# Side-chain changes in a nanobody against a Nocardiopsis RICIN domain-containing protein

This site on a RICIN domain-containing protein from Nocardiopsis poses a mixed chemical problem. Its loops present proline, leucine, methionine and phenylalanine among charged and polar residues, so a binder must cover nonpolar surface while accommodating the polar groups around it. All structures and binding effects described here are computed, and none has been measured.

Target sequence: MPPLIPDGVYLISCAGADLSIDLSGGGTRPATPLIGRGPHRGDNQKWEVRNVDGVNGVNEFRLRSVLGAVYVGIGFGRRQPLEAAVQPLPMPWSIEPAGPDLFRIRNPFADQSLSLAGDTEGSRLNLPPWEDGALQKWVFEPA

Starting nanobody: EVQLVESGGGLVQAGGSLRLSCVASGITVESNFLAWYRQPPGNERDWVATILGSYKETADSVKGRFTVSRDNAKNTLYLQMNSLEPEDTATYYCWDLSDFIWGQGTLVTVSS

A model of the two together, with the target as the first chain:
């Protein structure tokens, strides 16, 4: 079966706020925070989504910044819910339907779903449990 | 209780090899998302290699020299380090990305 999301470059926007996944400040250092920011379609909002061969079968993907060899991942802090950040580790994420043209992005091995911590410009992305919330649902728009 | 115990570090001359081990309890190395990180003296932690099922990846700085593997029967993660360079000197940590747990680390010192 073809993957649920074709390999490509996407703007990834929150269903519950007019905010897109943004690499804060355009920096590619490990653990640079991911934030929600109003869509401007700059390179720090563009993510190469690629299906990962050999992982546990279903729709699992790496999300690479177009700015460099860093991927959507988990920061170094231990406070729950964990914060999302870019990392050189190419972490696979499960991308699953969450409504019409809406998707959940989750850690394949824990109840951790990529979410906005709030609905305002600059809100951090974090990894709380799935609650079917609008701030945990994402639209993939080809960029 | 989840525990990760690293071993196999030591002093080695440049060009040499070491094999690091990480023995896990409270989790299974077969099903968990695991990684090796290292922390050079006075520097930030740096990703080295990762394994999940049959998926493996290594950082560019060690690609071709380091290999990650596991033995499910022994519940152990390995890092084979070949062609060691002084820049590989660091404390090496086994990290369970599923439970966000680190081991205590094992020191590798590479002398010129």
């Amino acid at each position: 079966m073809p993957p649920l999301i074709p390999d490509g470059v996407y703007l990834i926007s929150c269903a519950g706020a007019d905010l897109s996944i943004d690499l804060s400040g355009g920096g590619t250092r490990p653990a640079t925070p991911l934030i929600g920011r109003g869509p401007h379609r700059g390179d720090n909002q563009k993510w190469e989504v690629r299906n990962v061969d050999g992982v546990n079968g279903v729709n699992e993907f790496r999300l690479r910044s177009v700015l460099g060899a860093v991927y959507v991942g988990i920061g170094f802090g231990r406070r729950q819910p964990l914060e999302a950040a870019v990392q050189p580790l190419p972490m696979p994420w499960s991308i699953e339907p969450a409504g019409p043209d809406l998707f959940r992005i989750r850690n394949p091995f824990a109840d951790q779903s990529l979410s906005l911590a709030g609905d305002t410009e600059g809100s951090r992305l974090n990894l709380p449990p799935w609650e079917d919330g609008a701030l945990q649902k994402w639209v993939f728009e080809p960029a | 209780e989840v525990q990760l115990v690293e071993s196999g570090g030591g002093l080695v001359q440049a060009g040499g090899s070491l094999r690091l081990s990480c023995v896990a309890s409270g989790i299974t190395v077969e099903s968990n998302f695991l990684a090796w990180y290292r922390q050079p003296p006075g520097n930030e932690r740096d990703w080295v290699a990762t394994i999940l099922g049959s998926y493996k990846e290594t950082a560019d700085s060690v690609k071709g020299r380091f290999t990650v593997s596991r033995d499910n029967a022994k519940n152990t993660l390995y890092l084979q380090m070949n062609s060691l360079e002084p820049e590989d000197t660091a404390t090496y940590y086994c990290w369970d990305l599923s439970d966000f747990i680190w081991g205590q680390g094992t020191l590798v010192t590479v002398s010129s």

Numbering is sequential along each chain, not by an antibody scheme. Residues belong to the binder unless marked as the target's. Each candidate makes one change to the working design, the best so far, and is compared with it.

## G53R

G53R, in CDR2, is predicted to bind more tightly. Glycine makes no steady contact, whereas arginine hydrogen-bonds to target N56. Its long polar side chain probably supplies useful reach, although R45 loses contact with target F76. The change enters the working design.

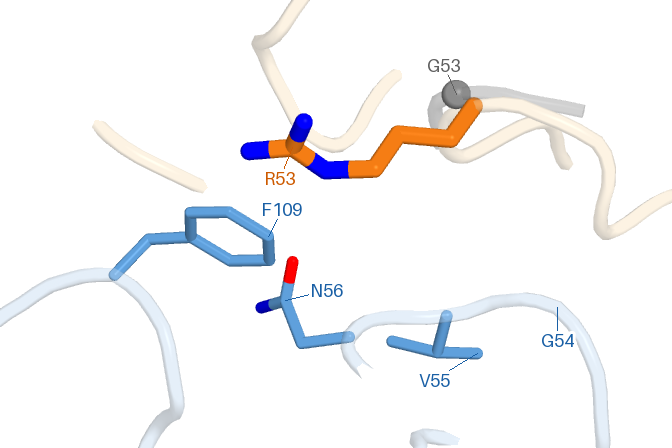
G53R near target G54, V55, N56 and F109, with the old side chain gray, the new one orange and target residues blue. The close-ups each come from a single predicted structure, whose polar contacts are dashed; a bond that most other predictions lack is treated as absent in the text.

## A35N

A35N, in CDR1, is predicted to be harmless. Asparagine rests against target L89, which alanine only grazes, but a polar amide presumably gains little from a leucine. Contact with target I74 passes from F100 to L97. Alanine stays.

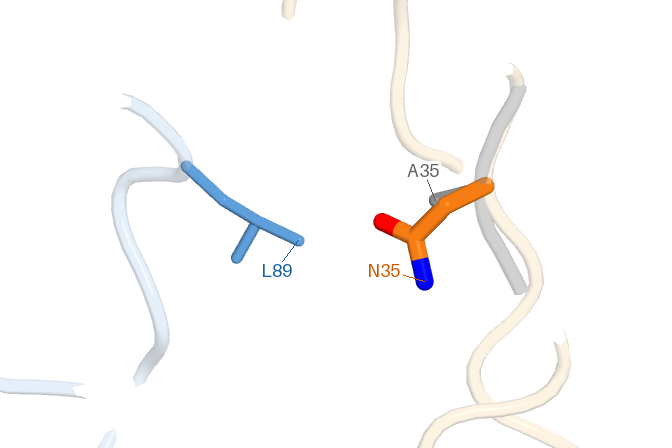
A35N beside target L89.

## Y55F

With Y55F, in CDR2, the modelled interaction is essentially unchanged. Removing the hydroxyl costs a hydrogen bond to the backbone of target P90. The ring still meets target V52 and adds target R62, which may compensate. Tyrosine is retained.

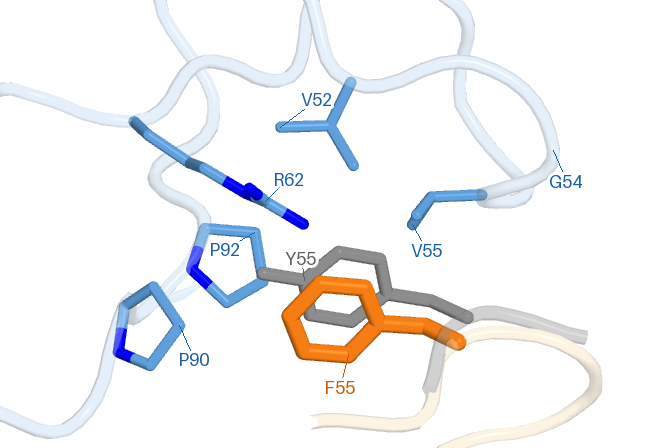
Y55F with target V52, R62, P90 and their neighbors.

## F33I

F33I, in CDR1, is expected to hurt. Phenylalanine spans target L89, M91, P92 and F109, while isoleucine reaches only the last of these. A short, branched side chain seems unable to cover this broad nonpolar patch, and the change is dropped.

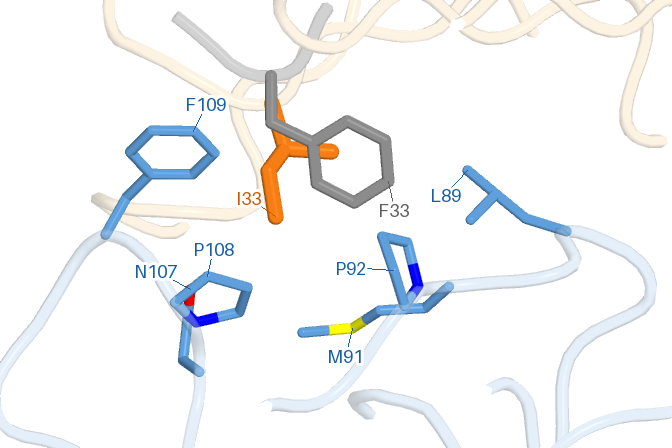
F33I with target L89, M91, P92 and F109.

## D99N

D99N, in CDR3, makes the modelled interaction much stronger. Neither residue touches the target steadily, so direct contacts do not explain the gain. Removing a negative charge may improve the electrostatics or the loop's conformation. In CDR2, R53 now lies against target V55 and F109, and S54 forms a backbone-to-backbone hydrogen bond with target G54. N99 is carried forward.

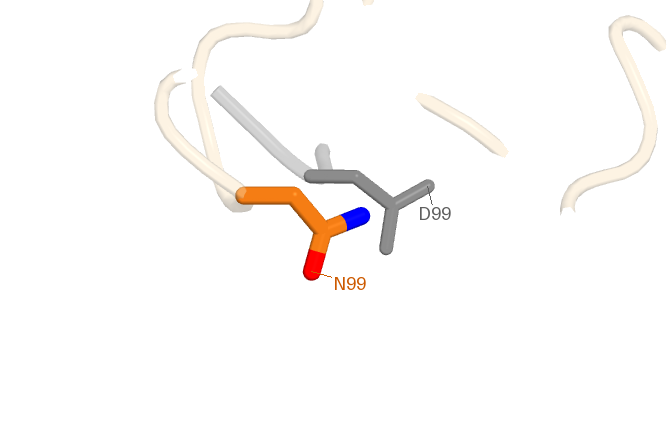
D99N, with no target residue close enough to be drawn.

## F33M

F33M is predicted to bind far more weakly. Methionine keeps target P92 and picks up target F109 but gives up target L89 and M91. The S54 backbone bond also disappears. Like isoleucine, this flexible chain appears a poor substitute for a flat ring, so phenylalanine remains.

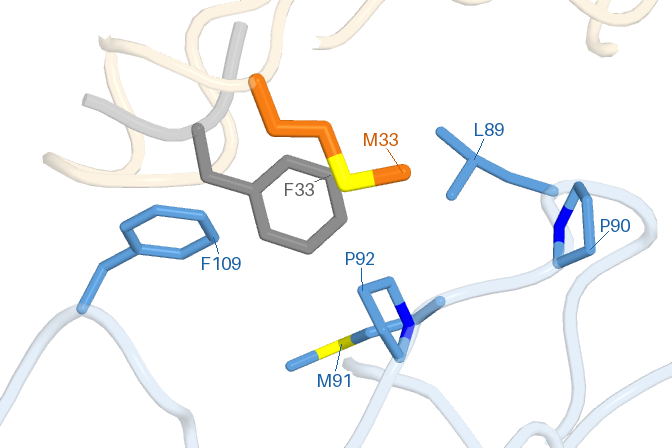
F33M with target L89, M91, P92 and F109.

## E57S

E57S, in CDR2, is expected neither to help nor to hurt. Serine preserves the contact with target P90 but loses the salt bridge to target R62. That ion pair may contribute little once the cost of shedding water is paid. The working design keeps glutamate.

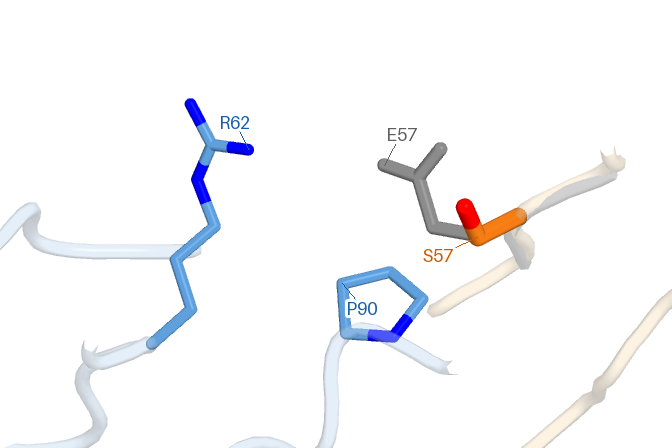
E57S beside target R62 and P90.

## S31A

S31A, in CDR1, is predicted to be harmless. Both side chains merely brush target F109, suggesting that the hydroxyl has little role at the interface. The change is not adopted.

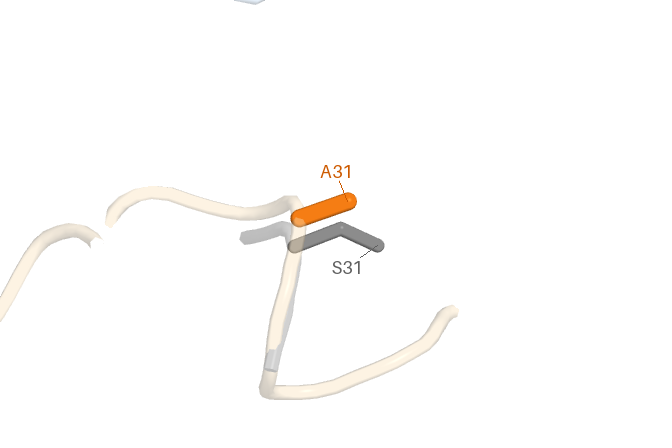
S31A, with no target residue near enough to be drawn.

## R53P

The modelled interaction gets weaker with R53P. Proline keeps arginine's contact with target V55 but not with target F109, and neighboring S54 loses its backbone bond to target G54. Shorter reach and a constrained backbone are both plausible causes. Arginine stays.

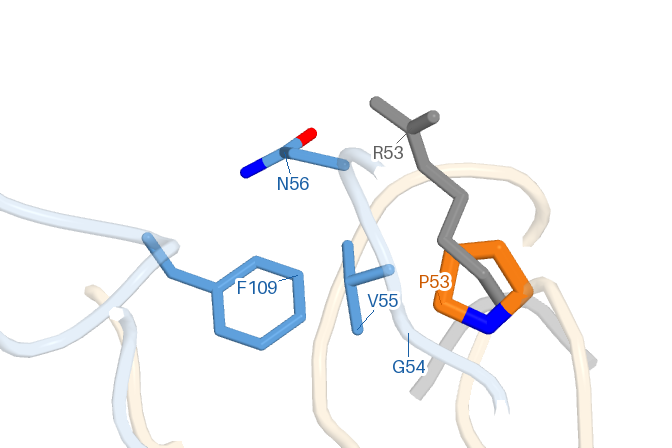
R53P with target G54, V55, N56 and F109.

## Y55F with N99 present

Y55F, now made alongside N99, is predicted to be very harmful. Here tyrosine lies against target V52, V55 and P92 and hydrogen-bonds to the backbones of target G54 and P90. Phenylalanine loses all of these and only skims target R62. The hydroxyl bond was also lost when this change was harmless, so the difference probably lies in the wider set of contacts now at stake. The candidate is set aside.

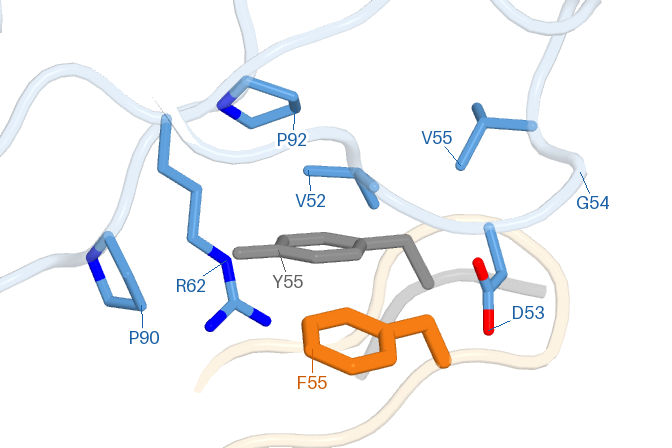
Y55F with target V52, G54, V55, R62, P90 and P92.

## L97I

L97I, in CDR3, is expected to hurt. Isoleucine retains target L89 and adds target I74, so its contacts do not account for the decline. Branching next to the backbone may suit the loop less well. Leucine is kept.

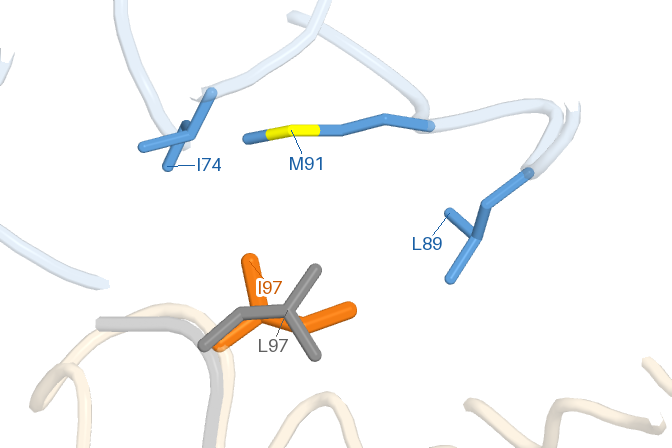
L97I with target I74, L89 and M91.

## F100G

F100G, in CDR3, is expected to help. Phenylalanine lies against target F76, G77, R78 and L82, whereas glycine only grazes the last three. Meanwhile, framework Y37 gains a hydrogen bond to target Q87, R45 returns to target F76, and F33 regains target F109. Removing the ring may let the framework settle against the target, even though S54 loses its hold on target G54. G100 joins the working design.

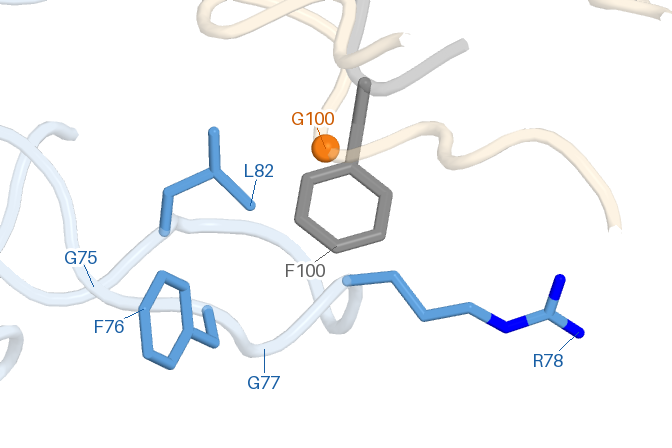
F100G beside target F76, G77, R78 and L82.

## S98H

S98H, in CDR3, is predicted to bind more weakly. Histidine keeps the backbone hydrogen bond to target Q112 but trades serine's bond to target N107 for contact with target A110. R53 also loses a salt bridge that it makes to target E60 in the working design. The small hydroxyl seems to fit this polar spot better, and serine remains.

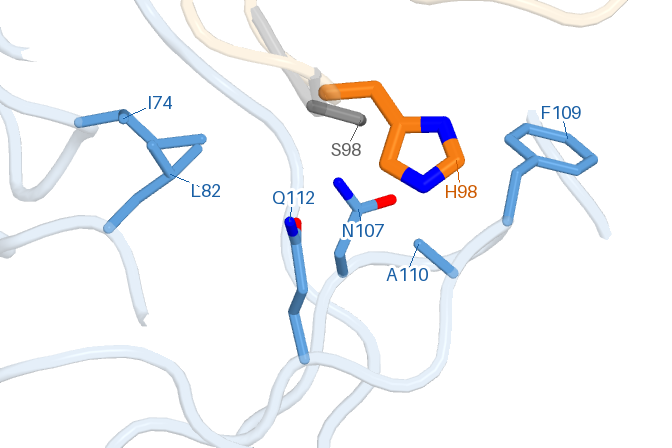
S98H with target N107, A110, Q112 and their neighbors.

## A35L

With A35L, the modelled interaction gets much weaker. Leucine makes hardly more contact with target L89 than alanine does. Y37 loses its bond to target Q87, and W95 comes away from target I74 and Q87. Because asparagine was tolerated in an earlier working design, leucine's particular shape or the changed surroundings may matter more than size alone. The change is discarded.

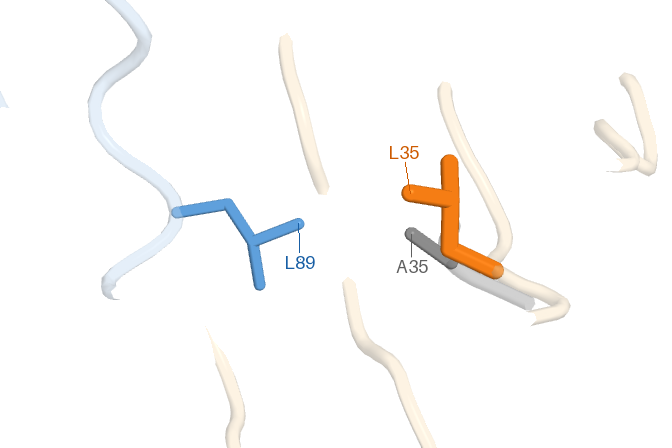
A35L beside target L89.

## F33G

F33G is predicted to be harmful. Glycine gives up target L89, M91 and P92 and retains only a glancing contact with target F109. Every replacement tried here lacks the contacts with target L89 and M91, which points to their importance, though it does not explain why methionine costs most. F33 stays.

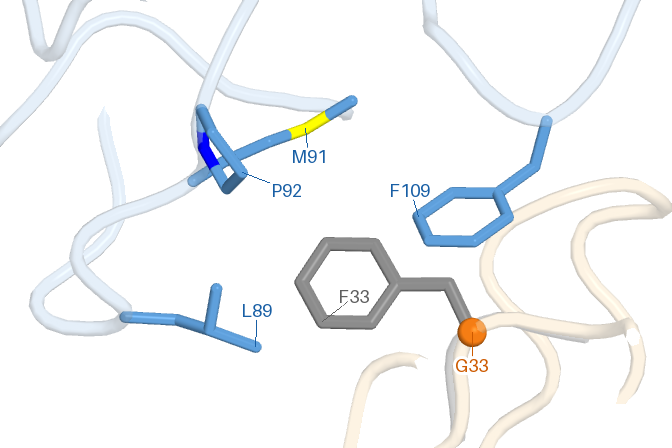
F33G with target L89, M91, P92 and F109.

## L52S

L52S, in CDR2, leaves the modelled interaction about the same. Serine still meets target F109 but no longer target P92, and R53 loses both target F109 and its salt bridge to target E60. These contacts therefore appear dispensable in this setting. Leucine is retained.

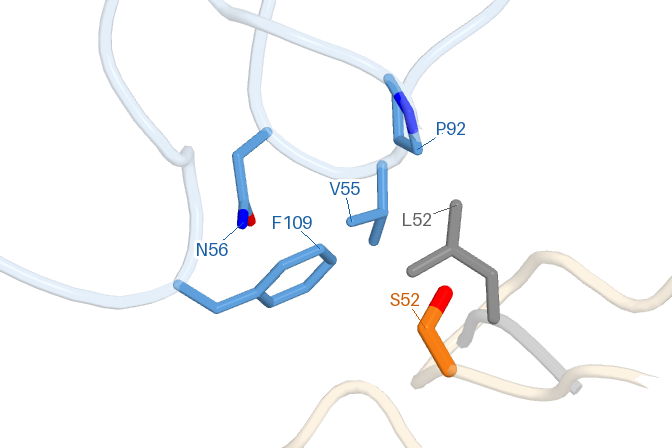
L52S with target V55, N56, P92 and F109.

## Final design

The best design combines G53R, D99N and F100G. It is predicted to bind far more tightly than the starting nanobody, and its interface is modelled with confidence.

Final sequence: EVQLVESGGGLVQAGGSLRLSCVASGITVESNFLAWYRQPPGNERDWVATILRSYKETADSVKGRFTVSRDNAKNTLYLQMNSLEPEDTATYYCWDLSNGIWGQGTLVTVSS

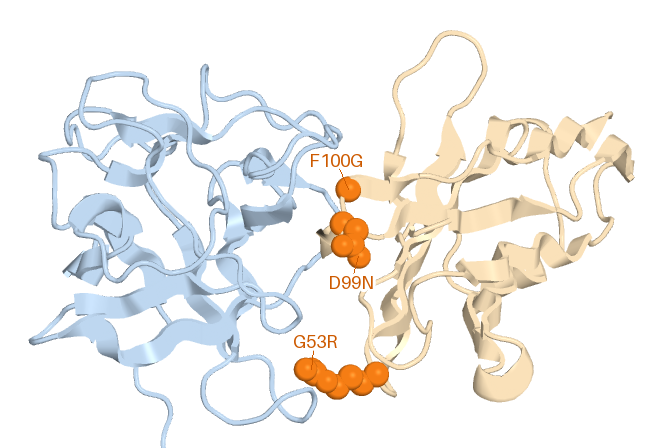
The final complex, with the target pale blue, the binder pale orange and side chains that differ from the start as orange spheres.

## What the target wants from a binder

The predictions favor an aromatic ring at position 33, spanning target L89, M91, P92 and F109. W47, T50 and L97 also cover target L89, while Y37, R45, W95 and W102 gather around target F76. Of these supporting residues only L97 is tested, and leucine is preferred to isoleucine.

Around this nonpolar core, the models favor a long polar arginine at 53, near target N56 and E60, and a small hydrogen-bonding serine at 98, facing target N107. Tyrosine is the safer choice at 55, where the outcome depends on context. In CDR3, neutral asparagine is favored over aspartate at 99 and glycine over phenylalanine at 100, although neither contacts the target steadily.

Positions 31, 52 and 57 each tolerate the smaller residue tried, even where a salt bridge is lost. The predictions argue against nonaromatic residues at 33, leucine at 35, proline at 53 and histidine at 98, and against assuming that more contact from one side chain improves the whole interface.